The target is a bacterial ferritin.

Target sequence: MVPNKTHELMNDQIKHELESYYLYLNMAAYFHDQNLDGMASWMRAQAHEEMVHSMKFFNHLVERGAKVTLYPISVLKAAWENPLQAWKEAYDHELFISSKICNLVKVAKEIEDFTSMPLLHWFLEEQIEEEKQTQEVVALLERAGSSGMSLIYADQGLGHRKPGEGSALA

Starting minibinder sequence: MTDEALEALDRNPTLADAKKMLRKMLRRVRADERRPRNHPERAQLLIDEYRDDIRAVEEALARQ

None of these binders has been made or tested, and every structure and binding effect is a prediction.

## Step 1: Leu6, Leu22, Arg28

Q: Is changing the binder's Leu6 to Gln, Leu22 to Ile and Arg28 to Lys predicted to be deleterious to binding?

A: Yes, deleterious. No reliable pose emerges, so the starting design remains the current lead. There, Leu6 in helix 1 grazes the target's Trp122. In helix 2, Leu22 rests against the target's Met117, Pro118 and His121, and Arg28 forms a salt bridge with its Glu125. Isoleucine branches nearer the backbone and may fit less well, but any of the mutations could be responsible.

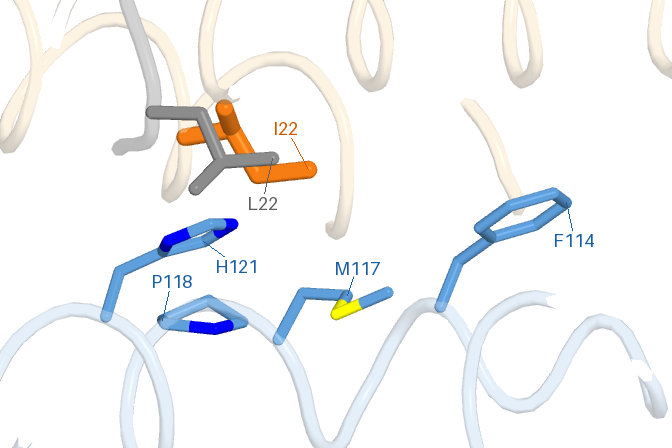
Leu22 to Ile beside target Phe114, Met117, Pro118 and His121, with the old side chain gray, the new one orange and target residues blue. These views use one predicted model apiece and draw its polar contacts as dashes; the text follows the consensus of the predictions, so the two can differ.

## Step 2: Val57

Q: Is the Val57 to Thr variant a stronger predicted binder than the current lead?

A: Yes, stronger, and it is kept. Both side chains lie against the target's Phe114 from helix 4, and binder Asp10 gains a hydrogen bond to target Asn59. Threonine preserves valine's shape while adding a hydroxyl, though the local contacts do not explain the gain.

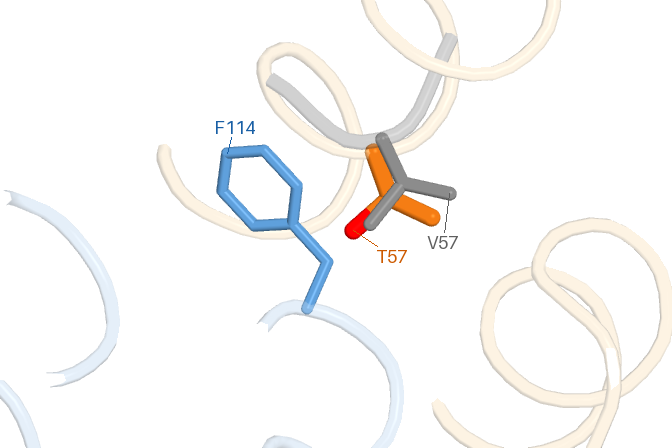
Val57 to Thr beside target Phe114.

## Step 3: Asn38, Ala56

Q: In your view, is Asn38 to Glu with Ala56 to Leu a gain or a loss for binding?

A: Seemingly a gain, as modelled, and both carry forward. In helix 3, Glu38 keeps asparagine's contact with the target's Lys132 and adds a salt bridge. In helix 4, Ala56 touches only target Phe114, whereas the longer leucine also reaches Lys109. Salt bridges also appear from binder Arg28 and Asp52 to target Glu125 and Lys109, respectively. Charge pairing and fuller packing may both help.

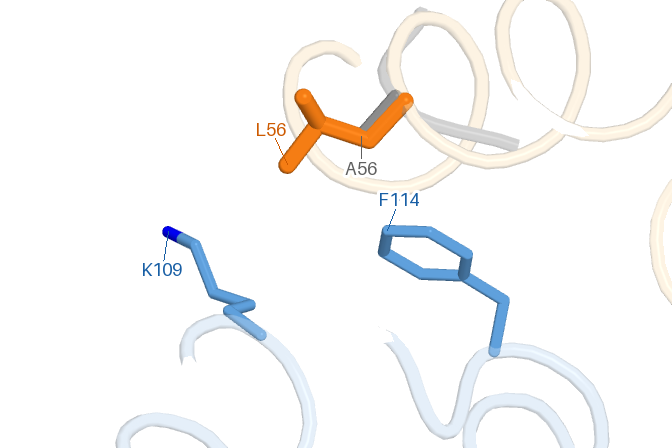
Ala56 to Leu beside target Lys109 and Phe114.

## Step 4: Asp32, Arg34, Leu46

Q: How does a variant with Asp32 to Trp, Arg34 to Leu and Leu46 to Val bind, compared with the current lead?

A: Much more weakly, by prediction, with no dependable pose, so it is dropped. Loop residue Asp32 and helix 3's Arg34 have no lasting target contacts, while Leu46 in helix 4 nestles against the target's Leu124, Glu125 and Ile128. Valine may be too short for that patch, although replacing two charges with hydrophobic groups could also hurt.

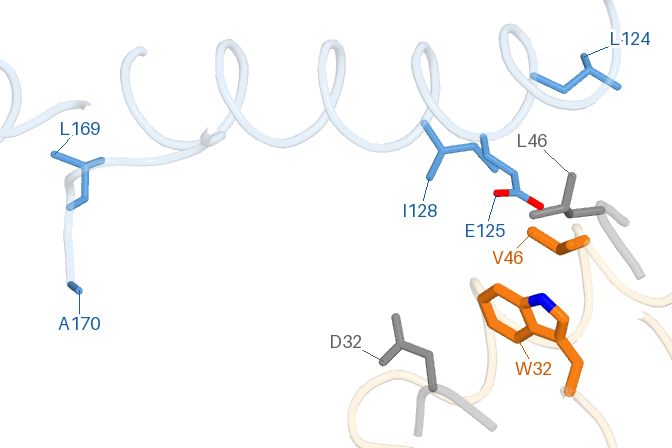
Leu46 to Val and Asp32 to Trp, with target Leu124, Glu125, Ile128, Leu169 and Ala170.

## Step 5: Leu22, Arg28

Q: With Leu22 to Trp and Arg28 to Phe, is the binder expected to become less sticky toward the target?

A: Yes, far less sticky. The model finds no convincing placement, and the current lead stays. Tryptophan may crowd the space leucine fills against the target's Met117, Pro118 and His121, and phenylalanine cannot reproduce arginine's salt bridge to target Glu125. These effects cannot be separated.

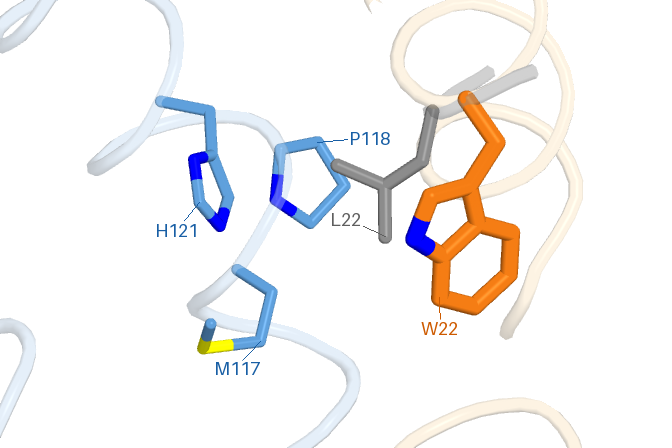
Leu22 to Trp beside target Met117, Pro118 and His121.

## Step 6: Arg35

Q: Is Arg35 to Gln deleterious to predicted binding?

A: Yes, deleterious, and it is discarded. Arg35 in helix 3 forms a salt bridge with the target's Glu125, whereas glutamine only brushes target Glu129. Binder Glu49 also loses contact with target Val105. These changes accompany the decline without establishing its cause.

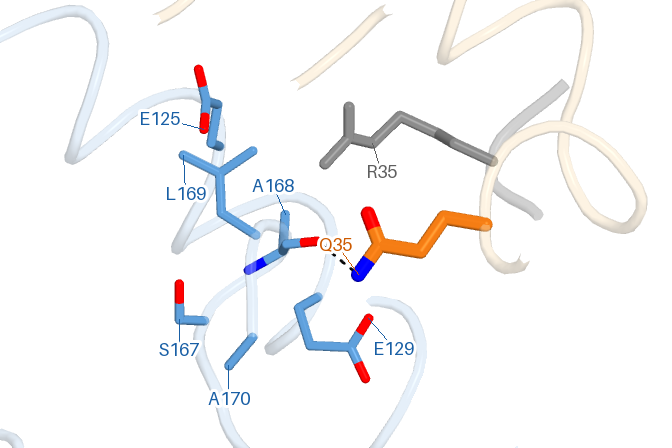
Arg35 to Gln, with target Glu125, Glu129, Ser167, Ala168, Leu169 and Ala170.

## Step 7: Asp52

Q: Is the Asp52 to Tyr variant computed to bind more strongly than the current lead?

A: No, more weakly, so aspartate stays. This helix 4 residue forms a salt bridge with the target's Lys109. Tyrosine leans against that lysine without balancing its charge, and binder Glu49 again loses target Val105. A negative charge seems more useful here than a ring.

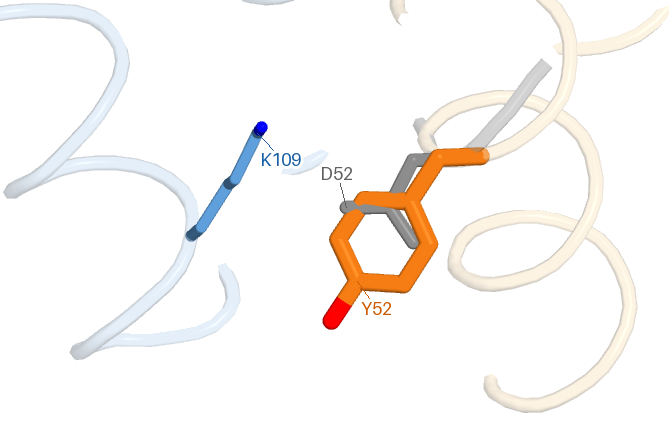
Asp52 to Tyr beside target Lys109.

## Step 8: Leu22, Leu46, Asp53

Q: Would you call Leu22 to Met, Leu46 to Gln and Asp53 to Leu a gain or a loss?

A: Seemingly a large loss in predicted binding. No trustworthy pose remains, and the set is rejected. Methionine reshapes the contact with the target's Met117, Pro118 and His121, while glutamine offers a polar group to its Leu124 and Ile128. Asp53, in helix 4, touches target Met117, pairs with Lys109 and hydrogen-bonds to His121. Leucine can make neither polar interaction. Each change is a plausible cause.

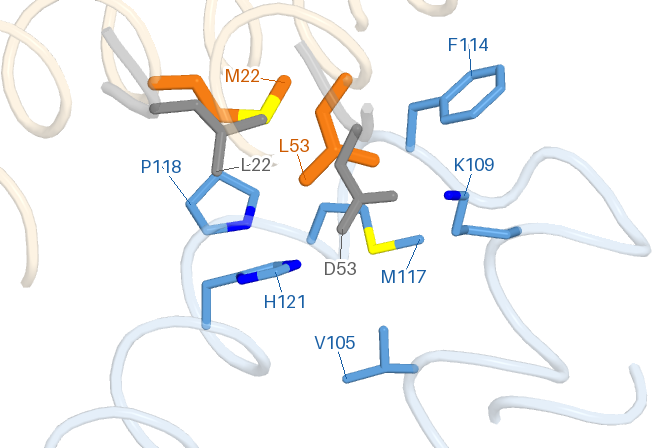
Asp53 to Leu and Leu22 to Met, with target Val105, Lys109, Phe114, Met117, Pro118 and His121.

## Step 9: Met21, Glu38, Tyr50

Q: How does modelled binding with Met21 to Gly, Glu38 to Gln and Tyr50 to Phe compare with the current lead?

A: It is far weaker, the pose is uncertain, and none is kept. Glycine removes the side chain resting on the target's Pro118 and may loosen helix 2. Glutamine lacks the charge that pairs with target Lys132. Tyr50, in helix 4, lies against target His121 and Glu125, and phenylalanine lacks the hydroxyl for its hydrogen bond to Glu125. The costs may add up.

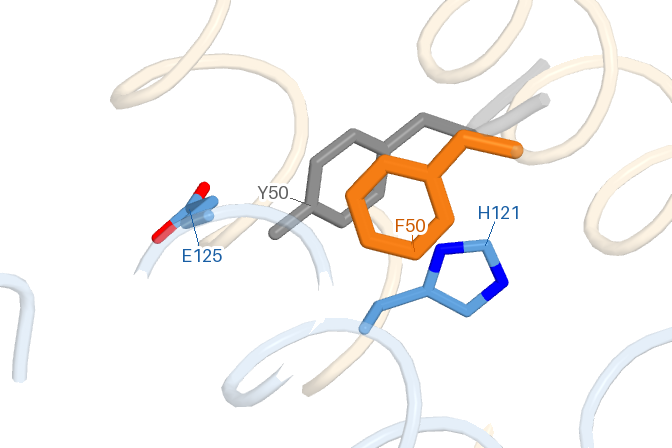
Tyr50 to Phe beside target His121 and Glu125.

## Step 10: Arg35

Q: Does Arg35 to Met make the binder less sticky in the prediction?

A: No, stickier, and this becomes the current lead. The salt bridge to the target's Glu125 disappears, and methionine makes no persistent contact. The bridge is thus dispensable, and its loss alone cannot account for glutamine's result. The contacts leave methionine's advantage unexplained.

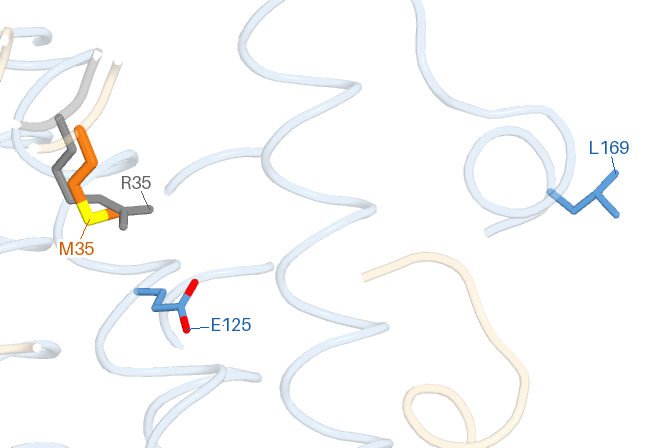
Arg35 to Met, with target Glu125 and Leu169.

## Step 11: Glu7, Pro13, Pro36

Q: Are Glu7 to Arg, Pro13 to Gly and Pro36 to Asn together predicted to harm binding?

A: No, they are advantageous, and all are retained. Glu7 in helix 1 has no stable partner, but arginine reaches the target's Asn59 and Glu63, forming a salt bridge with the latter. In the following loop, Gly13 only skims target Thr115, where proline sits against it. Position 36, in helix 3, has no regular contact either way.

Helix 1 appears to resettle. Binder Asp3 pairs with target Lys56, and binder Leu6 meets target Pro118 and Leu119. Meanwhile, binder Leu9 leaves target Trp122, and binder Asp10 stops packing against target Lys56 and Asn59. The charge reversal plausibly helps, but so might replacing the prolines.

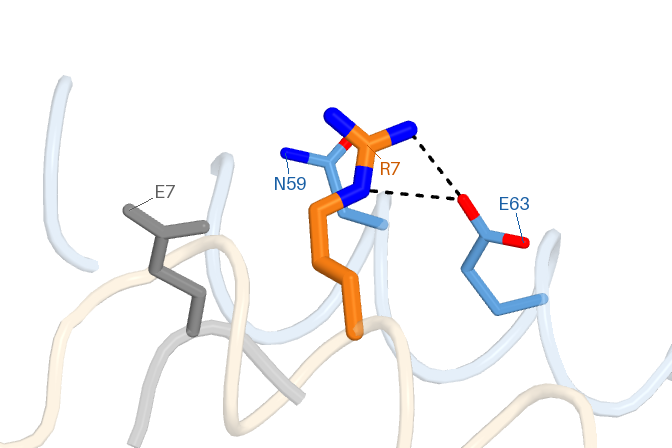
Glu7 to Arg beside target Asn59 and Glu63, with the old binder laid onto the new pose.

## Step 12: Met1, Thr2, Met35

Q: Is a variant with Met1 to Trp, Thr2 to Tyr and Met35 to Tyr a stronger predicted binder?

A: No, much weaker, and it is set aside. At the binder's N-terminus, Trp1 loses methionine's faint contact with target Leu169. Tyr2 and Tyr35 make new contacts with target Trp122 and Ile128, respectively. However, binder Arg7 loses target Asn59, binder Arg34 loses its salt bridge to target Glu129, and binder His39 leaves target Ile128. The bulky rings may displace better interactions than they add.

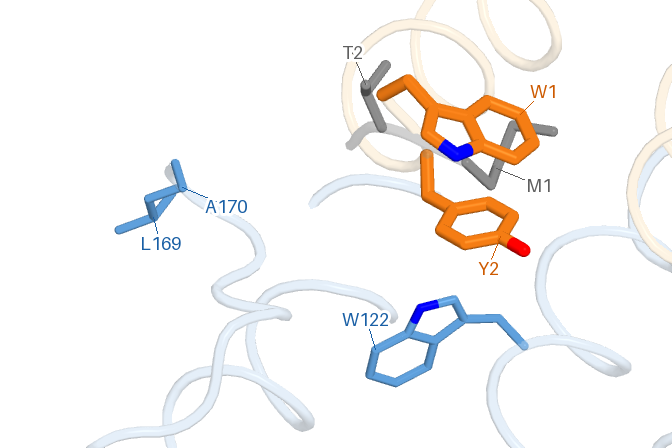
Thr2 to Tyr and Met1 to Trp, with target Trp122, Leu169 and Ala170.

## Step 13: Arg7, Thr57

Q: Is Arg7 to Ser with Thr57 to Met a gain or a loss for binding?

A: Seemingly a large loss, as computed, so the current lead stands. The binder adopts a different pose. Serine holds neither of arginine's target partners, Asn59 and Glu63, and Met57 lies against target Met149 instead of Phe114. Losing the salt bridge or lengthening residue 57 could each unsettle the original placement.

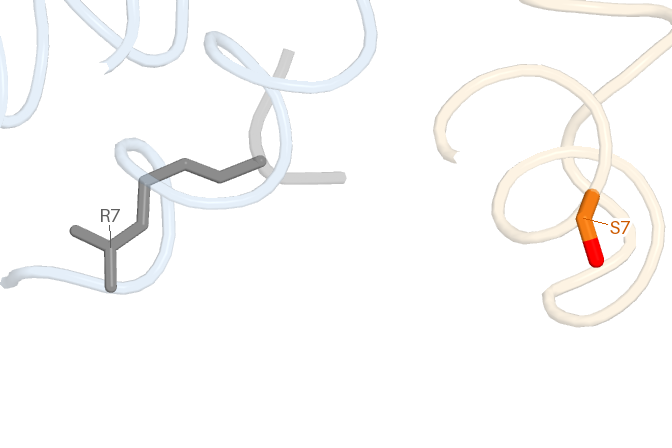
Arg7 to Ser, with the old binder laid onto the new pose and no target residue near enough to draw.

## Step 14: Met21, Asp53, Leu61

Q: How does a variant with Met21 to Leu, Asp53 to Thr and Leu61 to Ile bind relative to the current lead?

A: More tightly, by prediction, and it takes over. Leu21 preserves the hydrophobic contact with the target's Pro118. Thr53 gives up the salt bridge to target Lys109, but keeps Met117 and the hydrogen bond to His121, which it now also packs against. Position 61, in helix 4, has no lasting contact before or after, and binder Arg7 loses its packing against target Glu63. Hydrogen bonding may matter more than charge at 53, though no mutation is tested alone.

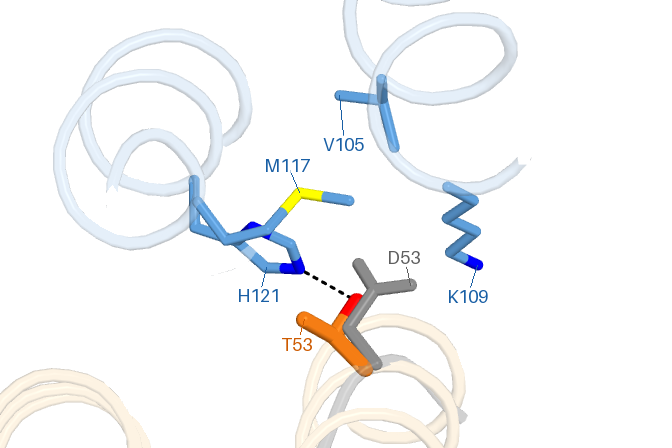
Asp53 to Thr beside target Val105, Lys109, Met117 and His121.

## Step 15: Met1, Arg27, Arg30

Q: With Met1 to Val, Arg27 to Ala and Arg30 to Glu, does the modelled binder become less sticky?

A: No, stickier, and all are adopted. Met1 has no consistent partner in the current lead, while valine settles against the target's Trp122. Binder Arg7 regains its packing against target Glu63. Positions 27 and 30, in helix 2, hold no target contacts before or after. The new hydrophobic contact may help, as might the reduced positive charge.

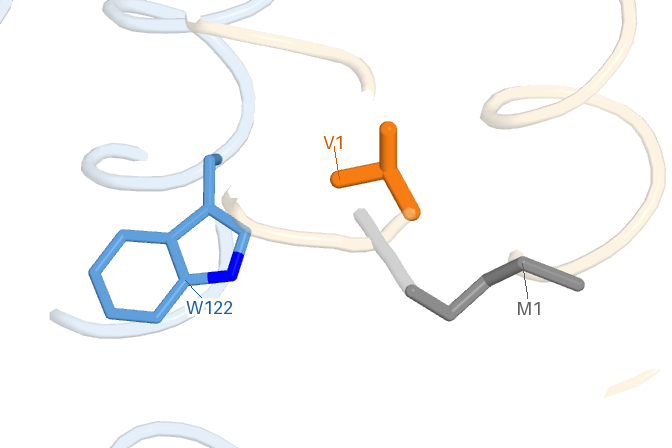
Met1 to Val beside target Trp122, with the old binder laid onto the new pose.

## Step 16: Leu9, Asp10, Arg28

Q: Are Leu9 to Val, Asp10 to Ala and Arg28 to Glu expected to be deleterious to binding?

A: No, they are about neutral, and the current lead is unchanged. In helix 1, Val9 only grazes the target's Thr115 and Pro118, where leucine rests on Pro118. Ala10 still touches target His60 and Arg64, but loses Glu63 and the hydrogen bond to His60. Glu28 forfeits the salt bridge to target Glu125. Binder Leu6 gains target Trp122, while binder Ala18 loses target Thr115. The lost interactions may be modest, or compensated.

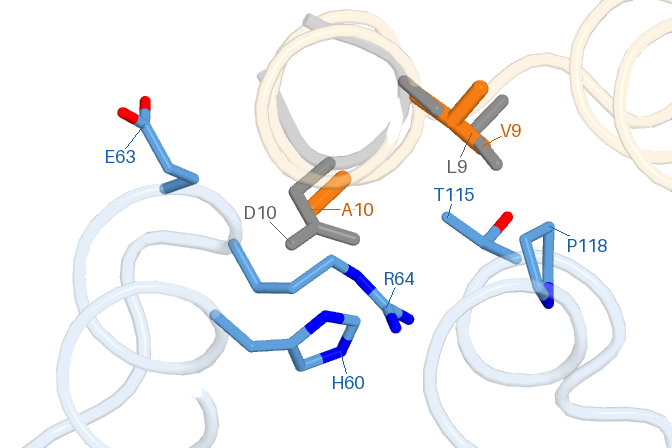
Asp10 to Ala and Leu9 to Val, with target His60, Glu63, Arg64, Thr115 and Pro118.

## The resulting design

The best design comes from step 15. It is predicted to bind far better than the starting binder, with a confidently modelled interface.

Final sequence: VTDEALRALDRNGTLADAKKLLRKMLARVEADERMNREHPERAQLLIDEYRDTIRLTEEAIARQ

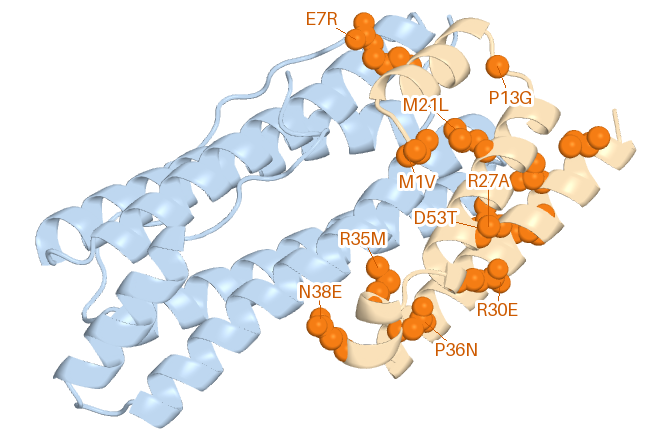
The whole final complex, with the target pale blue, the binder pale orange and side chains that differ from the start as orange spheres.

## What this target wants

The predictions favor hydrophobic side chains along the target's Phe114, Met117, Pro118, His121 and Trp122. Binder Leu21, Leu22 and Met25 cover the middle of this patch, Leu56 and the compact Thr57 meet Phe114, and Val1 meets Trp122. Binder Leu46 extends the packing to target Leu124 and Ile128. Target His121 also takes a ring from binder Tyr50 and a hydrogen bond from the small, polar Thr53.

Around that center, the models favor complementary charges: binder Arg7 for target Glu63, Glu38 for target Lys132, and Asp52 for target Lys109. Only the last is tested in isolation. Some salt bridges appear expendable, including those from binder positions 35 and 53, and possibly 28.

The predictions argue against Gln35 and Tyr52, and against adding several bulky aromatics at once. They also suggest leaving Leu22 and Leu46 alone, since every variant that changes either loses a reliable pose, although always alongside other mutations.